# A minibinder for a mycothiol-dependent maleylpyruvate isomerase domain

The binder covers a surface where helices meet strands and loops, and where aromatic and aliphatic side chains lie among charged ones. The target is a mycothiol-dependent maleylpyruvate isomerase metal-binding domain-containing protein from Actinomycetota. Every structure and binding outcome described here is computed rather than measured.

Target sequence: MDQQVTTGVEQLRRALASTRAILAEVERDHLALPTPCASWDVAALINHFVGSARWSATVVSSSAPAPDEDFAAGDFVAAYEDSITTVTAAFETEGVLDKTFVLPFGEFSGADLLSLTAREQFVHGWDLARAIGRSHDLEPDLATDLLARARSEISDDLRGPDGTAFFGPAVAPASAAPADRLAAFLGRSI

Starting binder, with 64 residues in three helices: SDRKEAEKLLKKLPLVMMDNPNDDVIDKIIKELENLDVDPEMRKQIQEAIDYVDEWREKRDRRQ

Structure prediction before any mutation:
């Protein structure tokens, strides 16, 4: 058995499972609550991360984009379960992680897209937990690994001096919990 | 030519859009891209990326 920690696809599975668990606690009267993402209330956040997982799957599968849909208006847990199944299968396809995908934004490896997807899906679970008043000390070992990777991906190359702050300035975390530290690194106000 | 800087900035856009889209940050990146001195092929790619971002923001706004 490889002594390496969780593989990239396994990290994606854990990130998706963490967020799905929080999503299952969302009730309809939560949907209008604000989230740590200023542009999104809970409904908009759900629509974003359900759709974003499907977008990632369509990119690596070379599939047509899915129709735009208001997932929050329906059974959004079932919709997210479909997203999880679809995106996991797409990234498990043999050779995908080594392929190059061409987007208007440039070229990305499947591994780059996996890393981006895993982090954004996990952090949106954190956003959701904050919004609905649940524990946001999420998956400490996973959050630690995601933070380490985010620091290497969003470091000096992306932040640079003056005006290059990737997600806005990093802020002090609310606590030592790794998920709170990741959220603060990504500019979430706590 | 500012081609390398354009490639770097273009790769920032999906990272911002997927995580916590701040329209001020997105607009700043777009403005920086528009001001770069690049070859016509890169200019076309920049415009395609800007059009993609504009459509993405319109879809976001229609859901709210």
């Amino acid at each position: 058995m490889d002594q390496q920690v969780t593989t990239g696809v396994e990290q994606l599975r854990r990130a998706l499972a963490s967020t799905r668990a929080i999503l299952a606690e969302v009730e309809r009267d939560h949907l209008a609550l604000p989230t740590p993402c200023a542009s999104w209330d809970v409904a908009a956040l759900i629509n974003h991360f359900v759709g974003s997982a499907r977008w990632s799957a369509t990119v690596v599968s070379s599939s047509a984009p899915a129709p735009d849909e208001d997932f929050a208006a329906g059974d959004f847990v079932a919709a997210y379960e479909d997203s999880i199944t679809t995106v996991t299968a797409a990234f498990e396809t043999e050779g995908v992680l080594d392929k190059t995908f061409v987007l208007p934004f440039g070229e990305f490896s499947g591994a780059d897209l996996l890393s981006l997807t895993a982090r954004e899906q996990f952090v949106h679970g954190w956003d959701l937990a904050r919004a609905i008043g649940r524990s946001h000390d999420l998956e400490p070992d996973l959050a630690t690994d995601l933070l380490a990777r985010a620091r290497s991906e969003i470091s000096d190359d992306l932040r640079g001096p003056d005006g290059t702050a990737f997600f806005g300035p990093a802020v002090a975390p609310a606590s030592a919990a790794p998920a709170d530290r990741l959220a603060a690194f990504l500019g979430r106000s706590i | 030519s500012d081609r390398k800087e354009a490639e770097k900035l273009l790769k920032k856009l999906p990272l911002v859009m997927m995580d916590n889209p701040n329209d001020d940050v997105i607009d700043k990146i777009i403005k920086e891209l528009e001001n770069l001195d690049v070859d016509p092929e890169m200019r076309k790619q920049i415009q395609e990326a800007i059009d993609y971002v504009d459509e993405w923001r319109e879809k976001r706004d229609r859901r709210q």

Each variant is made from, and compared with, the best design so far. Substitutions are always in the binder, and target residues are marked as such.

## D19→S

Binder D19, in helix 1, touches target F167 and holds target R188 through a salt bridge and a backbone hydrogen bond. What does serine do here?

Prediction: Binding is improved, and S19 is carried forward. The backbone bond survives without the salt bridge. Target E120 lies nearby, so removing a negative charge may relieve repulsion.

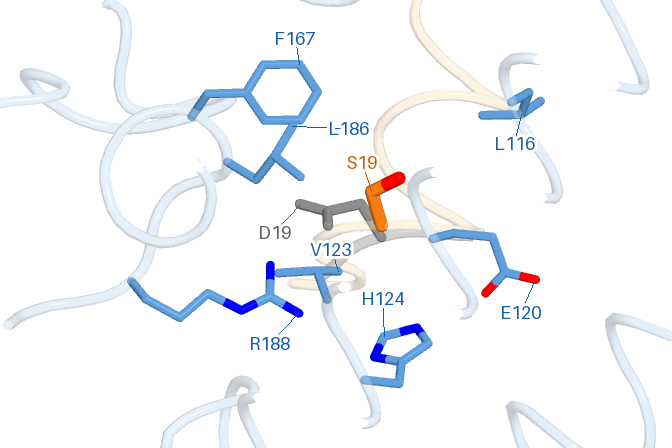
D19→S near target E120, F167 and R188, with the old side chain gray, the new one orange and target residues blue. In every panel, a dashed line is a polar contact in that particular model; the text counts only contacts that most of the models share.

## L10→P, V16→G, Y52→R

In helix 1, L10 rests on target F105 and V16 grazes target F166 and F167. Y52, in helix 3, hydrogen-bonds to target W55 and lies against target P104 and F105. How does replacing all three fare?

Prediction: The variant is strongly disfavored by the calculation, which finds no reliable binding arrangement. Proline and glycine may weaken helix 1, while arginine puts charge against a nonpolar patch.

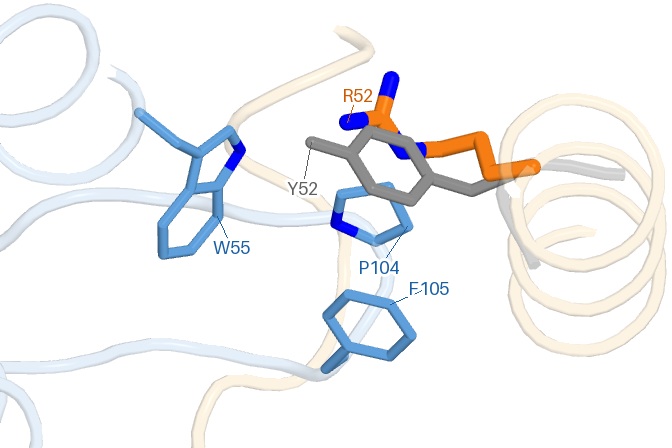
Y52→R, laid onto the earlier design's pose, with target W55, P104 and F105.

## P21→G, N22→D, R63→Y

Loop residue P21 touches target C37 and W40, N22 brushes target A38, and R63 in helix 3 meets target E69. What follows from changing them together?

Prediction: The trio is expected to enhance affinity and is kept. The G21 backbone hydrogen-bonds to target S39, which D22 grazes. Y63 lies along target D68, E69 and D70, bonding to D68, and S19 gains hydrogen bonds to target E120 and R188. These polar links may explain the gain, though no substitution can be singled out.

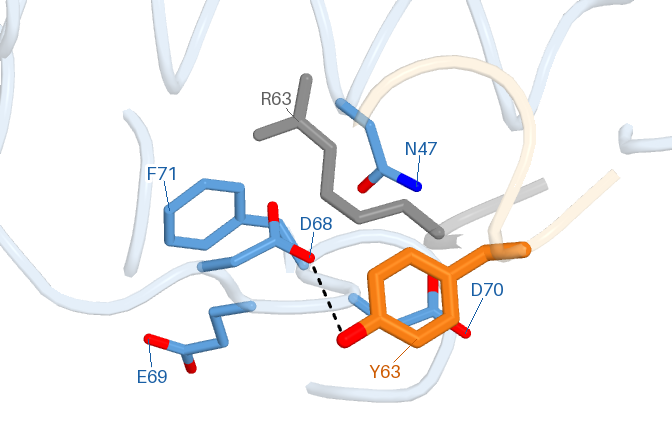
R63→Y beside target D68, E69 and D70.

## K11→M, A49→Q, R62→G

K11 hydrogen-bonds to the backbone of target E107 and leans on target F108. In helix 3, A49 sits against target P104 and F105, and R62 forms a salt bridge with target D68. What is the combined effect?

Prediction: The complex is greatly destabilized in the model. M11 touches target L158 instead, Q49 and G62 have no lasting partners, and L10, L13 and M17 all leave target F105. Glutamine may be too large for alanine's place, but lost polar bonds could also contribute.

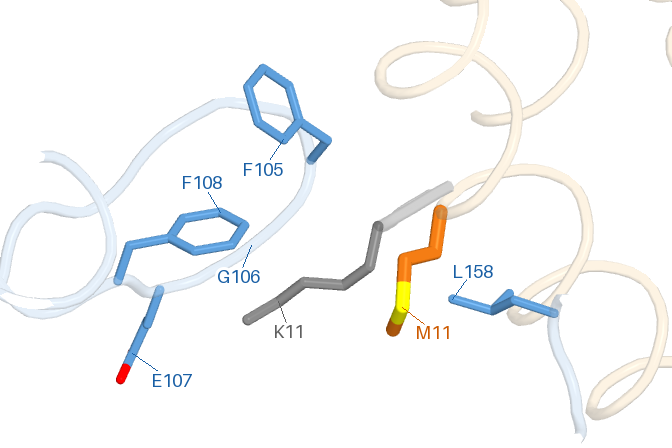
K11→M with target E107, F108 and L158.

## V25→K, D54→Y, R60→A

V25, in helix 2, contacts target F166. In helix 3, D54 has no stable partner and R60 touches target W40. How does this set compare?

Prediction: Binding is reduced. K25 only skims target F166 and F167, A60 grazes target W40, and Y54 finds no partner. Lysine may suit those aromatic rings less well than valine, though its effect is not isolated.

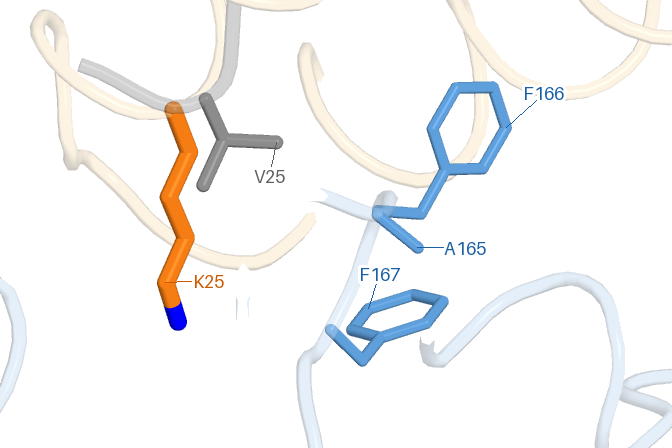
V25→K near target F166 and F167.

## K12→Q, M18→F, W56→L

K12 touches target L158 and bonds to its backbone. M18 rests on target S52, W55 and L116, with backbone hydrogen bonds to target H48 and H124. W56 meets target W40. What happens when they change?

Prediction: Binding is essentially unchanged, and the variant is set aside. F18 preserves methionine's contacts and adds target E120, suggesting room for a ring. Q12 bonds to the backbone of target E153 and S155, while L56 just reaches target W55.

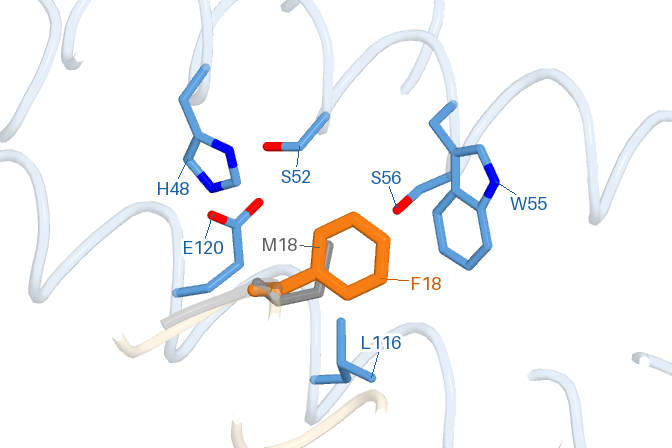
M18→F among target H48, W55, L116 and E120.

## K11→E, V16→L, M17→L

Along helix 1, K11 engages target E107 and F108, V16 touches target F166, and M17 touches target F105. How do a charge reversal and two leucines fare?

Prediction: Together they are expected to reduce affinity. E11 and L17 make only glancing contacts, and L16 makes none that last. Glutamate cannot donate lysine's hydrogen bond, and thinner packing may add to the cost.

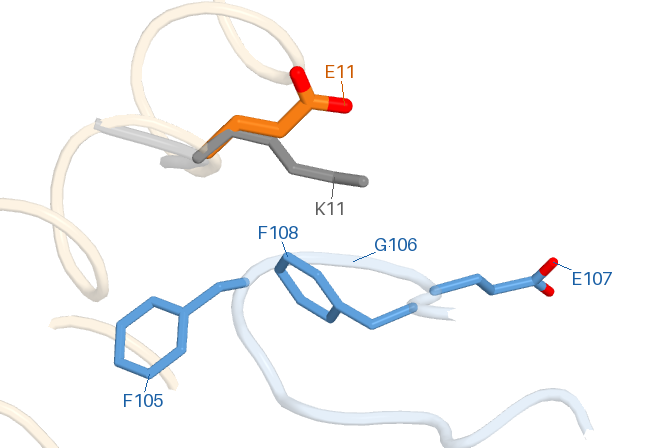
K11→E near target F105, E107 and F108.

## N20→V, V53→T, Q64→I

N20 touches target C37, and V53 touches target F105. The terminal Q64 bonds to the backbone of target S39 and rests on target A44. What does reshuffling their polarity do?

Prediction: The calculation disfavors it. V20 contacts target F167, T53 mostly loses target F105, and I64 keeps target A44 without the hydrogen bond. S19 also loses its side-chain bonds, so a disrupted polar network is one plausible cause.

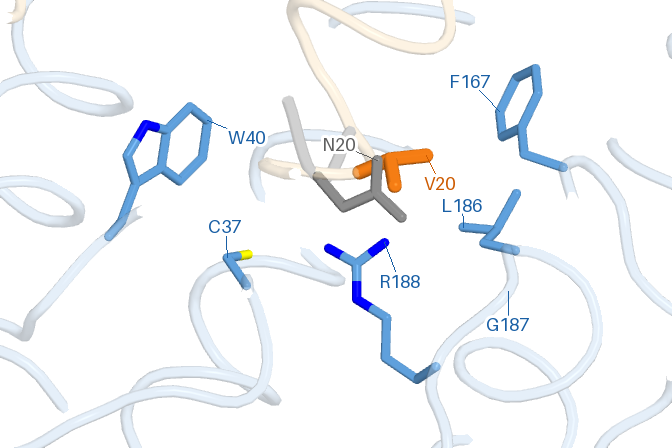
N20→V with target C37, F167 and R188.

## E32→Q

E32, in helix 2, has no persistent contact with the target. Does its charge matter?

Prediction: Binding stays about level, and E32 remains. Glutamine makes no lasting contact either, consistent with a position outside the interface.

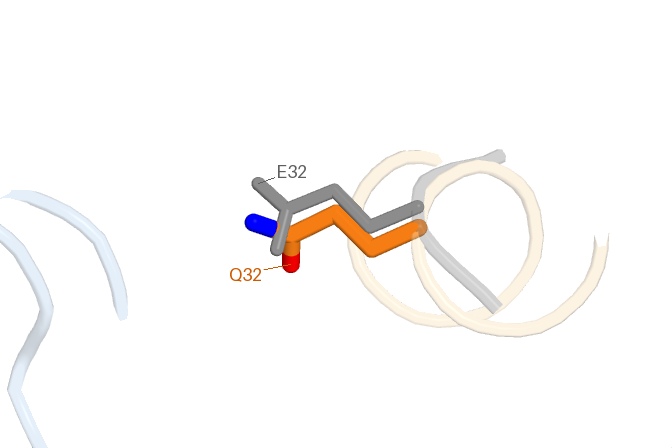
E32→Q, with no target residue close enough to draw.

## N20→S

N20 ends helix 1 against target C37. What does a smaller polar residue do?

Prediction: Affinity is expected to hold steady, and the substitution is not adopted. S20 lightly touches target C37, S39, W40 and R188, suggesting that asparagine's packing contributes little.

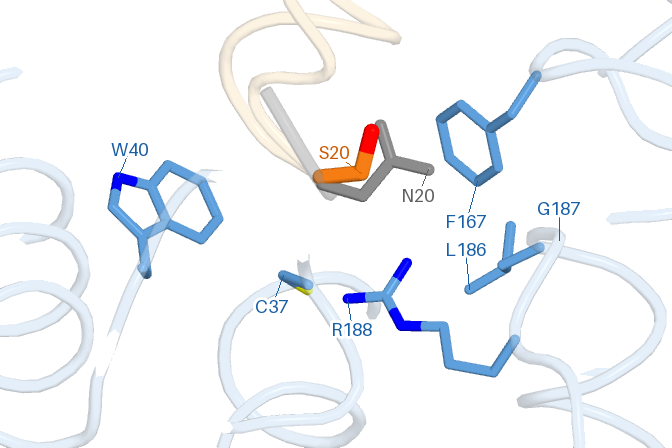
N20→S near target C37, W40 and R188.

## K11→R, K12→N, L15→Y

K11 meets target E107 and F108, K12 meets target L158, and L15 lies against target L116 and F166. How does this helix 1 variant compare?

Prediction: The calculation shows no clear preference, so the earlier design stays. R11 retains lysine's contacts and adds a salt bridge to target D112, N12 loses the backbone bond to target L158, and Y15 keeps leucine's partners. Gains and losses may cancel.

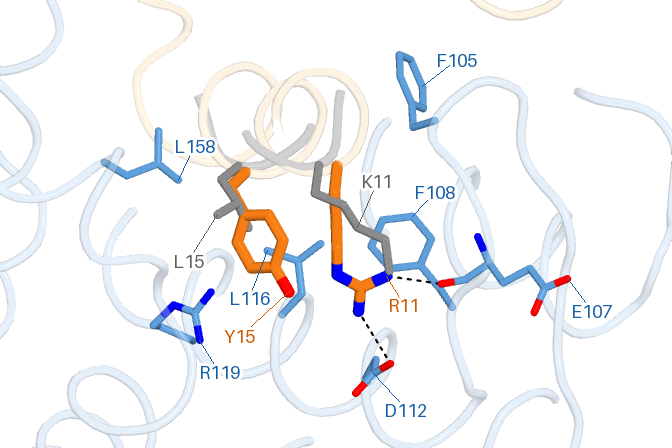
L15→Y and K11→R with target F108, D112 and L116.

## M17→L, Y52→I, Y63→N

M17 and Y52 both touch target F105, and Y52 also bonds to target W55. Y63 lines target D68 to D70. What comes of these replacements?

Prediction: Binding is roughly unchanged, and none is retained. L17 leaves target F105 and both tyrosine hydrogen bonds vanish, but I52 still covers target P104 and F105, and N63 touches target D70. New packing of Q45 and E48 on target P104 may compensate.

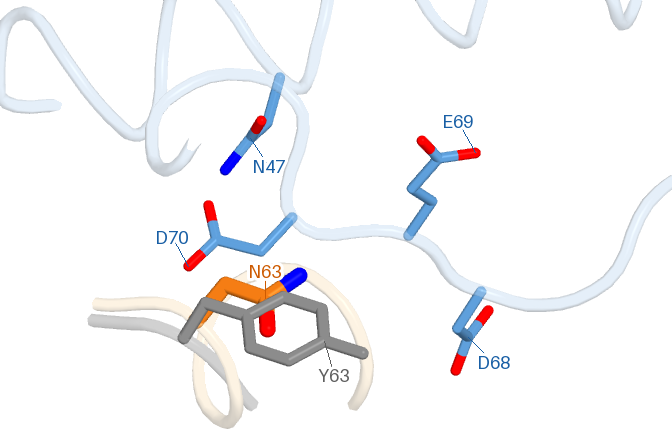
Y63→N beside target D68, E69 and D70.

## K12→L

K12 both touches and hydrogen-bonds to target L158. What if it becomes nonpolar?

Prediction: The complex is about equally stable in the model, and lysine stays. L12 contacts target L158 and F166, apparently trading the bond for comparable packing.

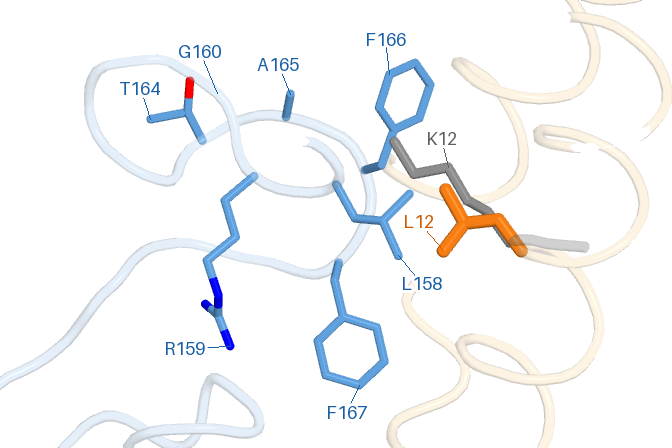
K12→L near target L158 and F166.

## P14→F, N20→S, R60→A

P14, within helix 1, touches target F105. N20 contacts target C37, and R60 contacts target W40. How does this combination fare?

Prediction: It is predicted to stabilize the complex and becomes the best design so far. F14 reaches among target W55, L103, F105, F108, L113 and L116, while S20 and A60 touch only lightly. Filling this hydrophobic pocket and removing a helix proline could both help. N20→S was neutral alone, but the shares of P14→F and R60→A are not separated.

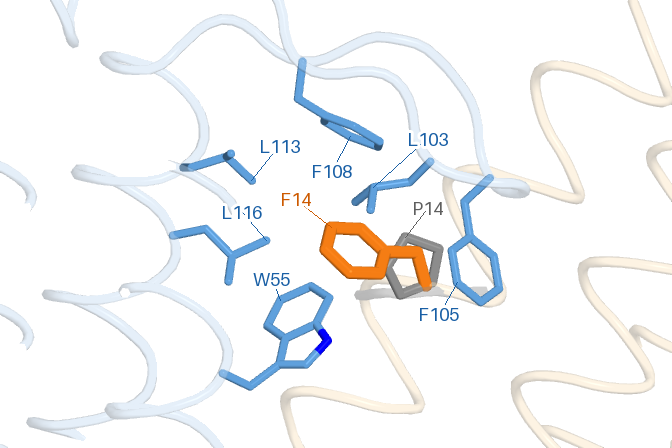
P14→F among target W55, L103, F105, F108, L113 and L116.

## F14→W

F14 occupies that pocket, from target W55 to L113 and L116. What does a larger ring do?

Prediction: Binding is reduced, so phenylalanine stays. W14 keeps the other partners but loses target L113, perhaps because its bulk prevents it from seating as deeply.

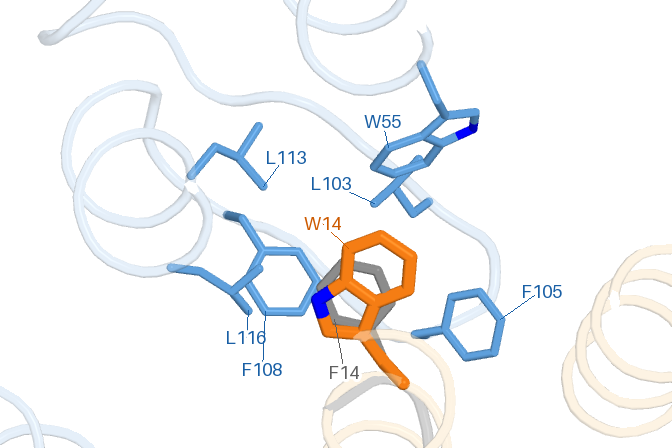
F14→W with target W55, F108, L113 and L116.

## What this target wants from a binder

The best design overall carries P14→F, D19→S, N20→S, P21→G, N22→D, R60→A and R63→Y. The calculation strongly favors it over the start and models its interface confidently.

Final binder: SDRKEAEKLLKKLFLVMMSSGDDDVIDKIIKELENLDVDPEMRKQIQEAIDYVDEWREKADRYQ

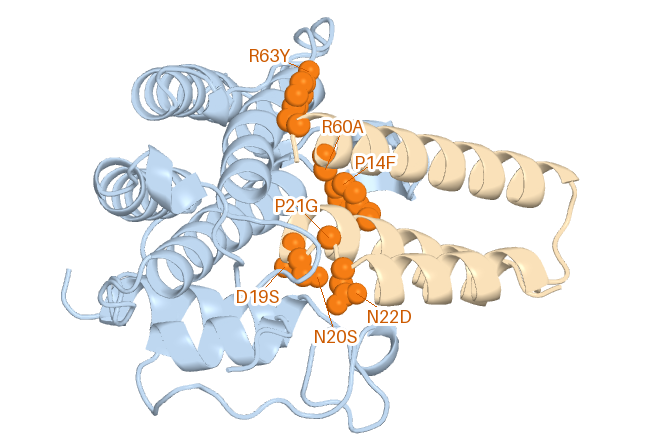
The final complex, with the target pale blue, the binder pale orange and side chains that differ from the start as orange spheres.

The predictions favor a hydrophobic center, with phenylalanine rather than tryptophan at binder position 14. Binder L10, L13, M17, A49, Y52 and V53 surround target F105, while L15, V16 and V25 cover target F166 and F167. Position 18 appears to accept methionine or phenylalanine, with its backbone bonded to target H48 and H124.

Beside this center, the calculation prefers serine to aspartate at position 19, near target E120 and R188. The best design also uses G21, D23 and Q64 to hydrogen-bond with target S39, and R62 and Y63 to meet target D68. Positions 12, 20 and 32 tolerate the single substitutions tried.

The disfavored combinations suggest avoiding proline or glycine within helix 1, charge at positions 25 and 52, bulk at 49, and loss of the basic residue at 11. These cautions are tentative, because those substitutions were only tested in groups.